# Antibody loops on the helical face of gp16

The target is the Mu-like prophage protein gp16 from Treponema, possibly a single domain of it. The site is a mostly helical surface with adjoining loops, and the binder is an antibody Fv. All structures and binding changes described here are a computational model's predictions rather than observations.

Target sequence: MDKRSNRSRLISLIHAQKNSAGLDEETYRLIVSGATGKHSCSECSMKELKEIFSDLNSVLSKQGKECYSFYPRWENPSMCDAVTARAKKLLGKDWKKRLDLFAKSRFKKDSYTKCDNNELKSVMAFLSKIDRKERVAK

Starting antibody: VH: QVQLVQSGAEVKKPGSSVKVSCKASGGTLNYDAVSWVRQAPGQGLEWMGGIIVIPDRTNYAQKFQGRVTITADESTSTAYMELSSLRSEDTAVYYCARGNVSLGGAMDIWGQGTMVTVSS VL: DIQMTQSPSTLSASVGDRVTITCRASRDVSKYLAWYQQKPGKAPKLLIYLASNLQSGVPSRFSGSGSGTEFTLTISSLQPDDFATYYCQQYLSSLPYTFGGGTKVEIK

The predicted pose of the binder on its target:
Amino acid sequence: MDKRSNRSRLISLIHAQKNSAGLDEETYRLIVSGATGKHSCSECSMKELKEIFSDLNSVLSKQGKECYSFYPRWENPSMCDAVTARAKKLLGKDWKKRLDLFAKSRFKKDSYTKCDNNELKSVMAFLSKIDRKERVAK
Amino acid sequence: QVQLVQSGAEVKKPGSSVKVSCKASGGTLNYDAVSWVRQAPGQGLEWMGGIIVIPDRTNYAQKFQGRVTITADESTSTAYMELSSLRSEDTAVYYCARGNVSLGGAMDIWGQGTMVTVSS
Amino acid sequence: DIQMTQSPSTLSASVGDRVTITCRASRDVSKYLAWYQQKPGKAPKLLIYLASNLQSGVPSRFSGSGSGTEFTLTISSLQPDDFATYYCQQYLSSLPYTFGGGTKVEIK
């Protein structure tokens, strides 16, 4: 399982594109600068990194080489981590099974870990209802 | 040996536009940049913007953003710079220059310059 | 913008003199600094690239040094052909590339 962030994964793909295209450091630097005005990926936003990625695919295409694809993963670990931590406290040992059933029932997803931010807000609201219900039940 | 040949001098009225061409002959510009640099009479050099031919990308100095358009035609090895909404202070010699990638992007070949005079 | 401060703005020197021109960048530009020579009515000519590398066809009396924010162009023995204006330029960042104000070398 690749544990890297989307940003780190995209930078790795950019370096793979550079190597596949056979670009030396100066040519690579000029392409980065042309796309973003910056001299390295470390200074670039995700939007700027996507511009570099697109430009390097254009270089590969002109060389007749295979282009790269970038498939971002859901990347709100603080929201997902918060849902996980709260569910463990509220739902006990079967916490994941119960979250996954909610996600499947409400969003037709096999796991809560595949939910987007809006869906995770709904999962958090579900946990809040359970918390209040258990308090009222004494 | 690569040479950059620019279009001829122009006299323009305030508010109009000018488009200067820069044709490369004797080679290709693969991964090199074409920069546009101007020089007002008695003044220093000012970078306006540039284009990388591969992967066809442009950058502009913020001072000219919105007034300058830089393009290239790969089939004719010609770059163009168009400056709109001309003012008298745009009177200058306009140069194109190759940013040679093998030299880290330094401008090793310059066109002869195009005088643009903006007067009423 | 990276400001390039060039000094002196004008200097007078005799044939045979050692001439030193300085260029200061407002931010670290690493080695991405070039020196150009320009004679009246002519396009600039590249002398030095990447701070210290002599361009092909440029006489060996020209040399460049420096890195980061401080750079120098040296002419070891000034010749009559060296009467010109000299410009430094950073080309690390294209937002925008920037030139120094120039140094006019007058041969006395």

Numbering runs sequentially along each chain and follows no antibody convention. On the target, Leu30, Ile31 and Val59 offer nonpolar surface, and Glu26, Glu51 and Asp55 are acidic. Gly34 lies near the end of a helix that leads into the loop bearing Gly37 and His39.

Each variant is compared with the parent sequence, the best design up to that point.

## CDR-H2 and CDR-L3 along the helix

The first variant has tyrosine in place of heavy-chain Asn59, arginine in place of light-chain Ser94 and threonine in place of light-chain Leu95. Asn59 and Ser94 hydrogen-bond to target Gly34 and Ser33 respectively, while Leu95 rests on Gly37. Swapping in these residues is predicted to weaken binding. No reliable pose emerges, though larger side chains may crowd this close approach to the target backbone.

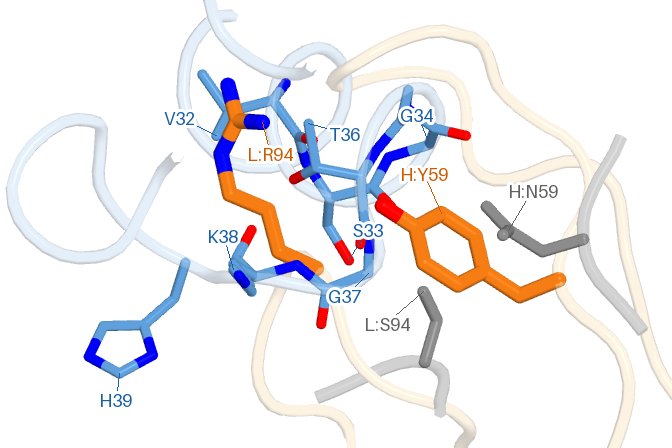
Light-chain Arg94 and heavy-chain Tyr59 are overlaid on the parent's pose near target Ser33 and Gly34, with old side chains gray, new ones orange and target residues blue. The close-ups each come from a single predicted structure, whose polar contacts are dashed; only those that persist from model to model count as bonds in the text.

Next come alanine in place of heavy-chain Pro55, histidine in place of heavy-chain Arg57 and glutamate in place of light-chain Leu92. Pro55 lies against target Ile31, Asp55 and Val59, Arg57 forms salt bridges with Glu51 and Asp55, and Leu92 contacts Arg29 and His39. The computed effect is unfavorable, and the complex is uncertain. Histidine, shorter and mostly uncharged, probably cannot sustain the salt bridges.

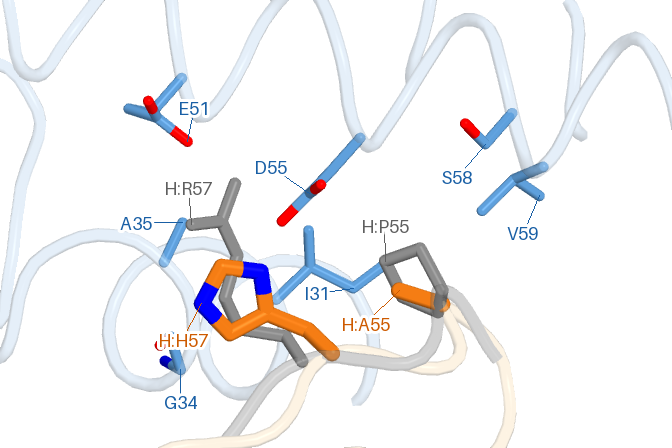
Heavy-chain His57 and Ala55 appear with target Ile31, Glu51, Asp55 and Val59.

Another variant puts tryptophan in place of heavy-chain Ile52, glutamate in place of light-chain Tyr91 and aspartate in place of light-chain Leu95. Ile52 grazes target Leu30 and Gly34, Tyr91 grazes Arg29, and Leu95 covers Gly37. With these included, the binder is expected to underperform the parent sequence. Its placement is unresolved, so added bulk and added charge both remain suspects.

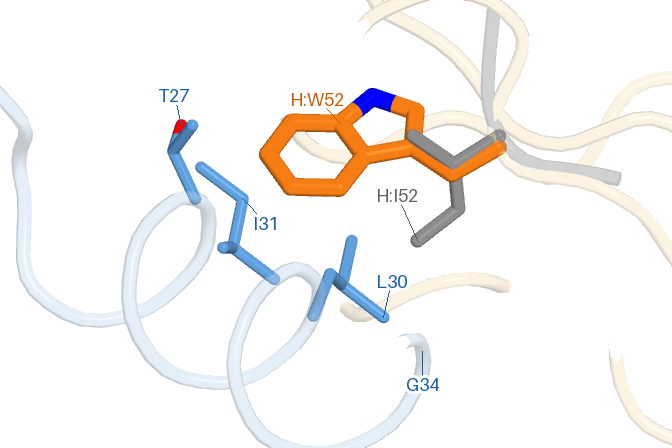
Heavy-chain Trp52 is superimposed on the parent's pose beside target Leu30, Ile31 and Gly34.

Valine in place of heavy-chain Ile52 and serine in place of heavy-chain Arg57 shorten the side chains facing target Leu30 and the Glu51–Asp55 pair. The swap is predicted to leave a weaker binder. There is no dependable pose, but losing the positive charge opposite those acids is a plausible cause.

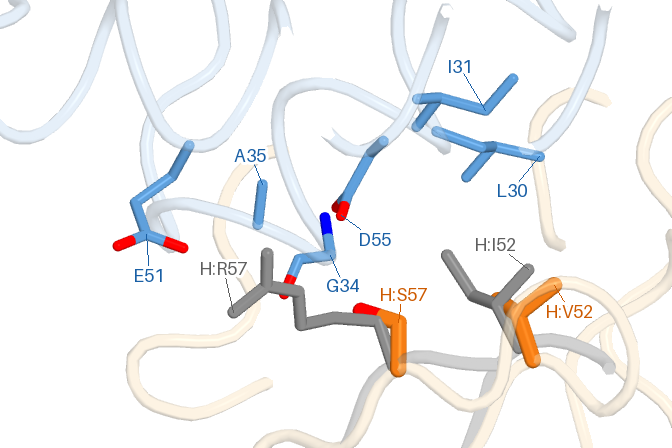
Heavy-chain Ser57 and Val52 are set into the parent's pose near target Leu30, Glu51 and Asp55.

## The surface around target Glu26 and Leu30

Glutamate goes in place of both heavy-chain Gly104, whose backbone hydrogen-bonds to target Arg29, and light-chain Tyr97, which brushes Leu30. The prediction is unfavorable, with no settled binding geometry. An acid might pair with Arg29, but nearby Glu26 could repel it, and Leu30 offers a charge nothing.

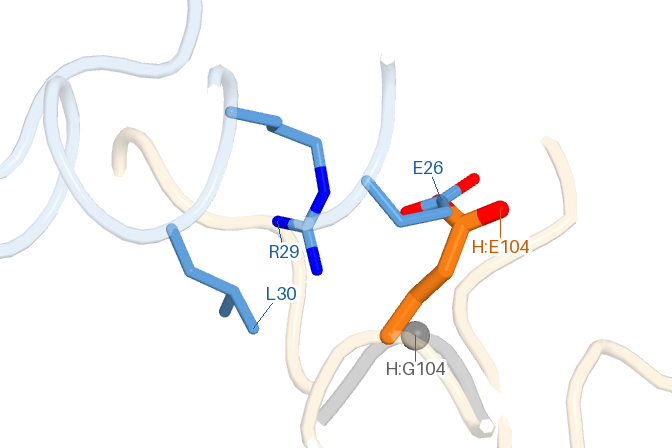
Heavy-chain Glu104 is overlaid on the parent's pose with target Glu26, Arg29 and Leu30.

The following variant has histidine in place of heavy-chain Tyr31, tyrosine in place of heavy-chain Asn59 and lysine in place of light-chain Tyr32. Tyr31 covers target Leu23, Thr27 and Val59 and hydrogen-bonds to Gln63, Asn59 bonds to Gly34, and Tyr32 meets Glu26 and Arg29. As long as these edits are present, modelled binding trails the parent's. No trustworthy complex results, although giving up the tyrosines' broad packing surfaces may contribute.

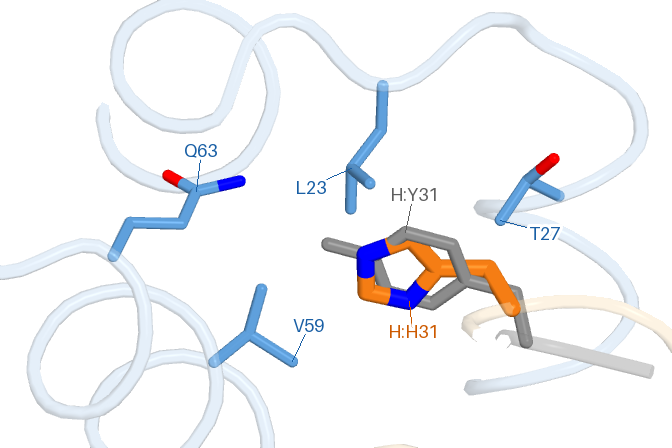
Heavy-chain His31 is shown with target Leu23, Thr27, Val59 and Gln63.

Now take valine in place of heavy-chain Pro55 and proline in place of heavy-chain Val101. The old residues lie on target Ile31, Asp55 and Val59, and on Thr27 and Leu30, respectively. Swapping in this pair is predicted to give a much stronger binder, and it becomes the parent sequence.

Val55 packs against target Ile31 and Asp55, and Pro101 against Glu26 and Leu30. Heavy-chain Ala33 and Ile52 settle onto Leu30, and heavy-chain Ile54 gains a backbone hydrogen bond to target Lys62. Heavy-chain Tyr31 lets go of Leu23, Val59 and Gln63. Proline restricts backbone motion, so relocating it may reseat both loops, but neither edit can be credited alone.

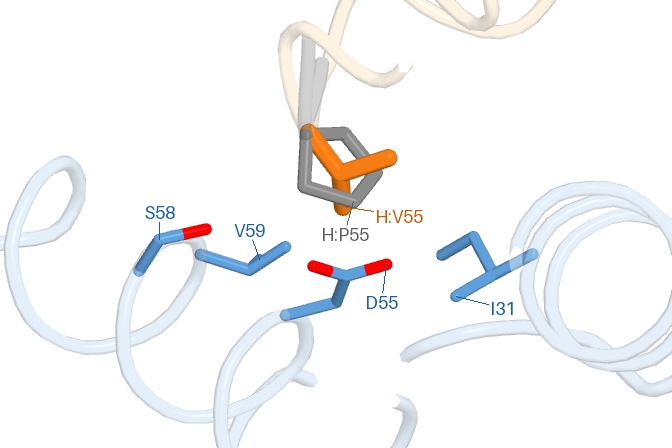
Heavy-chain Val55 appears beside target Ile31, Asp55, Ser58 and Val59.

This parent receives asparagine in place of heavy-chain Arg57, leucine in place of heavy-chain Pro101 and glutamine in place of light-chain Ser94. Arg57 pairs with target Glu51 and Asp55, Pro101 sits on Glu26 and Leu30, and Ser94 now only skims Ser33 and Gly34. The computed effect is strongly unfavorable, and no convincing pose remains. Lost charge pairing and a looser CDR-H3 could both matter.

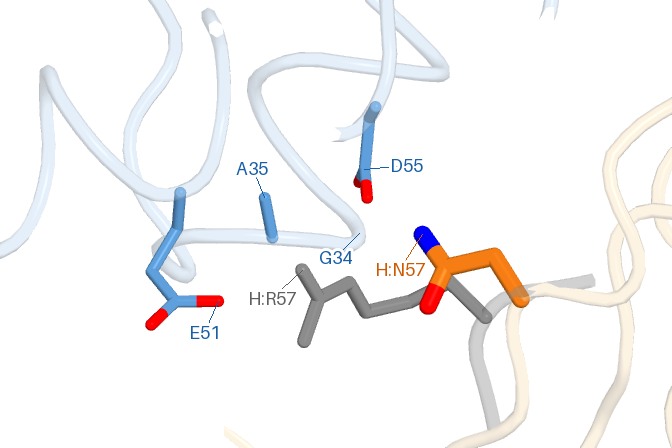
Heavy-chain Asn57 is laid onto the parent's pose near target Glu51 and Asp55.

## The His39 loop and the acidic patch

Consider alanine in place of heavy-chain Ser102, which grazes target Glu26, with valine in place of light-chain Leu92, which packs against His39 and bonds to it through the backbone. With both included, the binder is expected to fall behind the parent. Ala102 still grazes Glu26, but Val92 has no lasting contact. Light-chain Ser93 gains a bond to target Ser33, while heavy-chain Asn59 loses its bond to Gly34. A short, branched side chain may seat this part of CDR-L3 poorly.

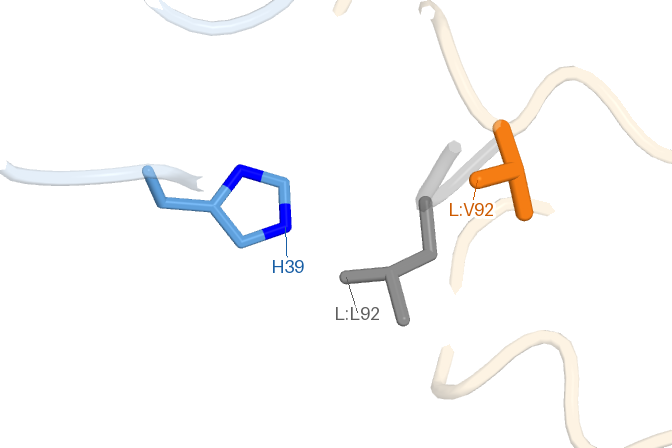
Light-chain Val92 is shown with target His39.

Phenylalanine in place of heavy-chain Tyr31, which rests on target Thr27, accompanies leucine in place of heavy-chain Arg57, the partner of Glu51 and Asp55. The swap is predicted to weaken binding greatly. The pose is uncertain, but leaving acids facing a hydrocarbon seems costlier than removing a hydroxyl.

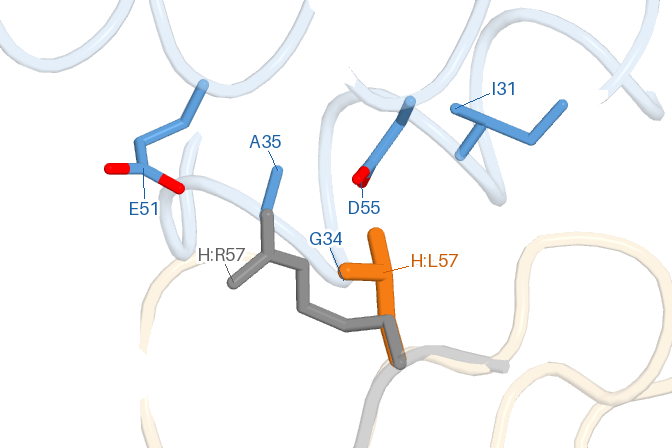
Heavy-chain Leu57 is superimposed on the parent's pose with target Ala35, Glu51 and Asp55.

On the light chain, glutamine goes in place of Tyr32, which leans on target His39, and glycine in place of Tyr91, which brushes it. The modelled effect is unfavorable. Gln32 hardly reaches His39, Gly91 makes no steady contact, and light-chain Leu92 loses its bond to the histidine. Heavy-chain Ile52 gains packing on target Gly34, apparently too little to offset the missing rings.

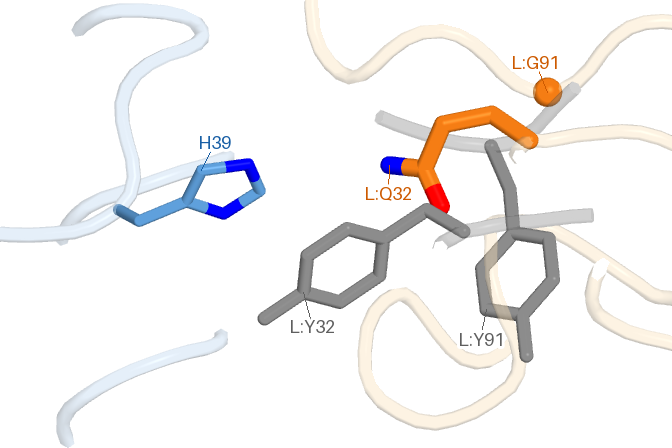
Light-chain Gln32 and Gly91 appear near target His39.

## CDR-L3 and the neighboring loops

Another light-chain variant has alanine in place of Ser94, leucine in place of Pro96 and leucine in place of Tyr97. Ser94 skims target Ser33 and Gly34, and the others have no steady contact. With these edits included, the binder is predicted to outbind the parent by a wide margin, and all three are carried forward.

Ala94 packs on target Leu30 and hydrogen-bonds through its backbone to Ser33. Neither leucine holds the target, so any contribution is probably through loop shape. On the heavy chain, Tyr31, Ile52 and Glu74 gain packing on target Leu23, Ile31 and Lys62 respectively, while Ala33 leaves Leu30, and Arg57 and Asn59 leave Gly34. A small nonpolar residue may let the loop nestle against the helix, though alanine is not tested alone.

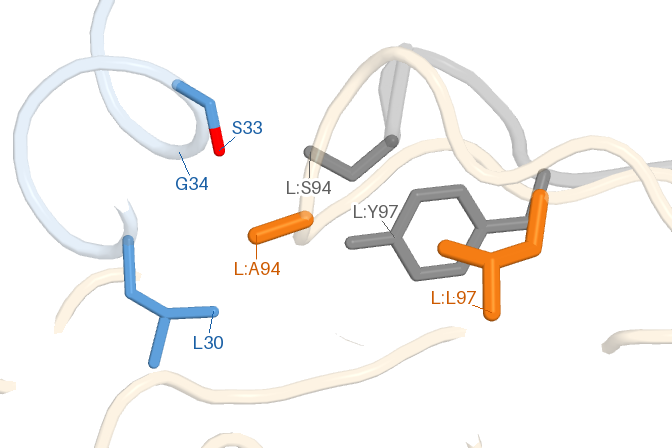
Light-chain Ala94 and Leu97 are shown near target Leu30, Ser33 and Gly34, with the previous binder laid onto the new pose.

Glutamine in place of heavy-chain Pro101, which contacts target Glu26 and Leu30, comes with serine in place of light-chain Leu95, now resting on Gly34. Swapping these in is expected to leave a far weaker binder. Gln101 keeps only Leu30, and Ser95 merely brushes Ser33 and Gly37. Despite some regained contacts with Gly34 and His39, heavy-chain Tyr31 loses target Leu23 and Thr27, and light-chain Tyr32 loses its bond to His39. Polar replacements probably loosen the packing that positions these loops.

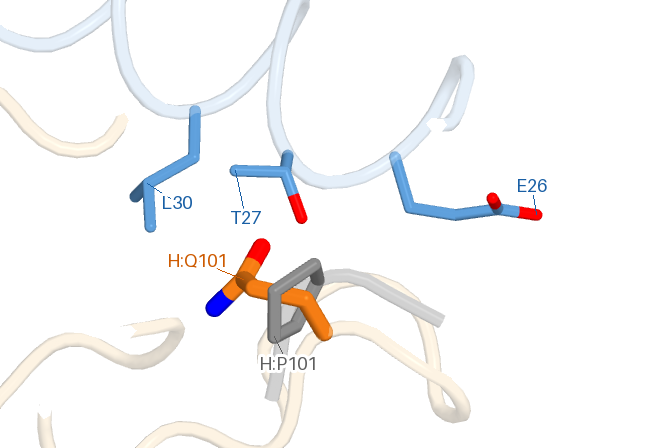
Heavy-chain Gln101 appears with target Glu26, Thr27 and Leu30.

Next are isoleucine in place of heavy-chain Val53, which grazes target Lys62, and arginine in place of light-chain Leu92, whose backbone bonds to His39. The prediction is essentially no effect, so the parent stays. Both contacts persist, although heavy-chain Ile52 slips off target Ile31. A backbone bond can plausibly survive a new side chain if the loop keeps its shape.

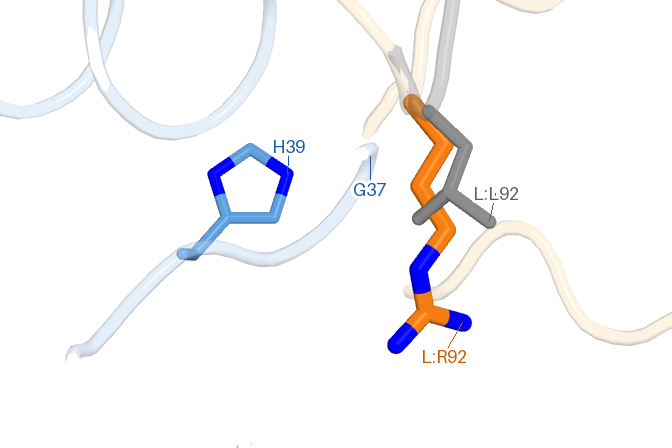
Light-chain Arg92 is shown beside target Gly37 and His39.

A further variant has asparagine in place of heavy-chain Arg57, glycine in place of heavy-chain Ser102 and tryptophan in place of light-chain Tyr32. Arg57 pairs with target Glu51 and Asp55, Ser102 now hydrogen-bonds to Glu26, and Tyr32 packs against and bonds to His39. With these included, predicted binding falls far below the parent's. Trp32 preserves the His39 contacts, but Asn57 forms no salt bridge, Gly102 only grazes Glu26, and heavy-chain Glu74 loses packing on target Lys62. The missing bonds to the target's acids are the likeliest cause.

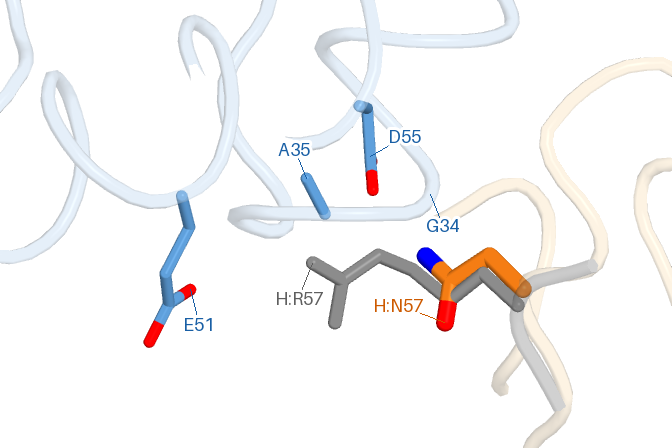
Heavy-chain Asn57 appears with target Gly34, Ala35, Glu51 and Asp55.

## What the target asks of a binder

The best design carries heavy-chain Val55 and Pro101 and light-chain Ala94, Leu96 and Leu97. It is predicted to bind far better than the starting antibody, with a confidently modelled interface.

Final antibody: VH: QVQLVQSGAEVKKPGSSVKVSCKASGGTLNYDAVSWVRQAPGQGLEWMGGIIVIVDRTNYAQKFQGRVTITADESTSTAYMELSSLRSEDTAVYYCARGNPSLGGAMDIWGQGTMVTVSS VL: DIQMTQSPSTLSASVGDRVTITCRASRDVSKYLAWYQQKPGKAPKLLIYLASNLQSGVPSRFSGSGSGTEFTLTISSLQPDDFATYYCQQYLSALLLTFGGGTKVEIK

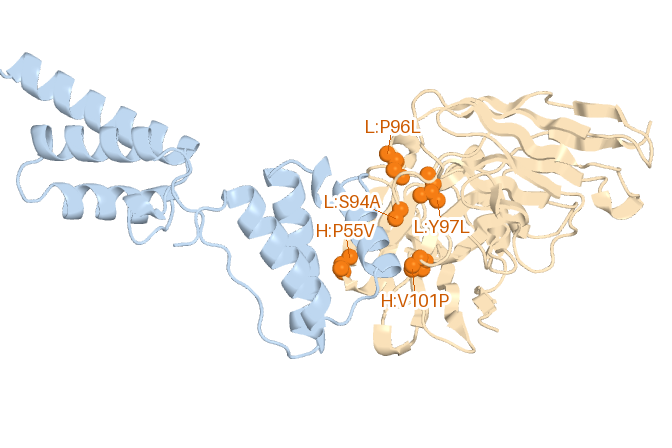
The whole final complex shows the target in pale blue and the binder in pale orange, with side chains changed from the start as orange spheres.

The predictions favor compact nonpolar side chains over target Leu30 and Ile31, supplied by heavy-chain Ile52, Val55 and Pro101 and light-chain Ala94. Heavy-chain Tyr31 and Ile54 and light-chain Leu95 extend this packing to target Leu23 and Thr27, Val59, and Gly34 respectively.

Around that core, they favor arginine at heavy-chain 57 for target Glu51 and Asp55. Every variant replacing it fares worse, though always alongside other edits. Heavy-chain Glu74 complements target Lys62, heavy-chain Ser102 offers a hydroxyl to Glu26, and an aromatic ring at light-chain 32 suits His39. Light-chain 92, 93 and 94 add hydrogen bonds to target His39 and Ser33.

With the caution that edits come in groups, the predictions argue against neutralizing heavy-chain 57, adding acids to the CDR3 loops, removing the rings near target His39, and placing long or polar side chains at heavy-chain 101 or light-chain 94 and 95.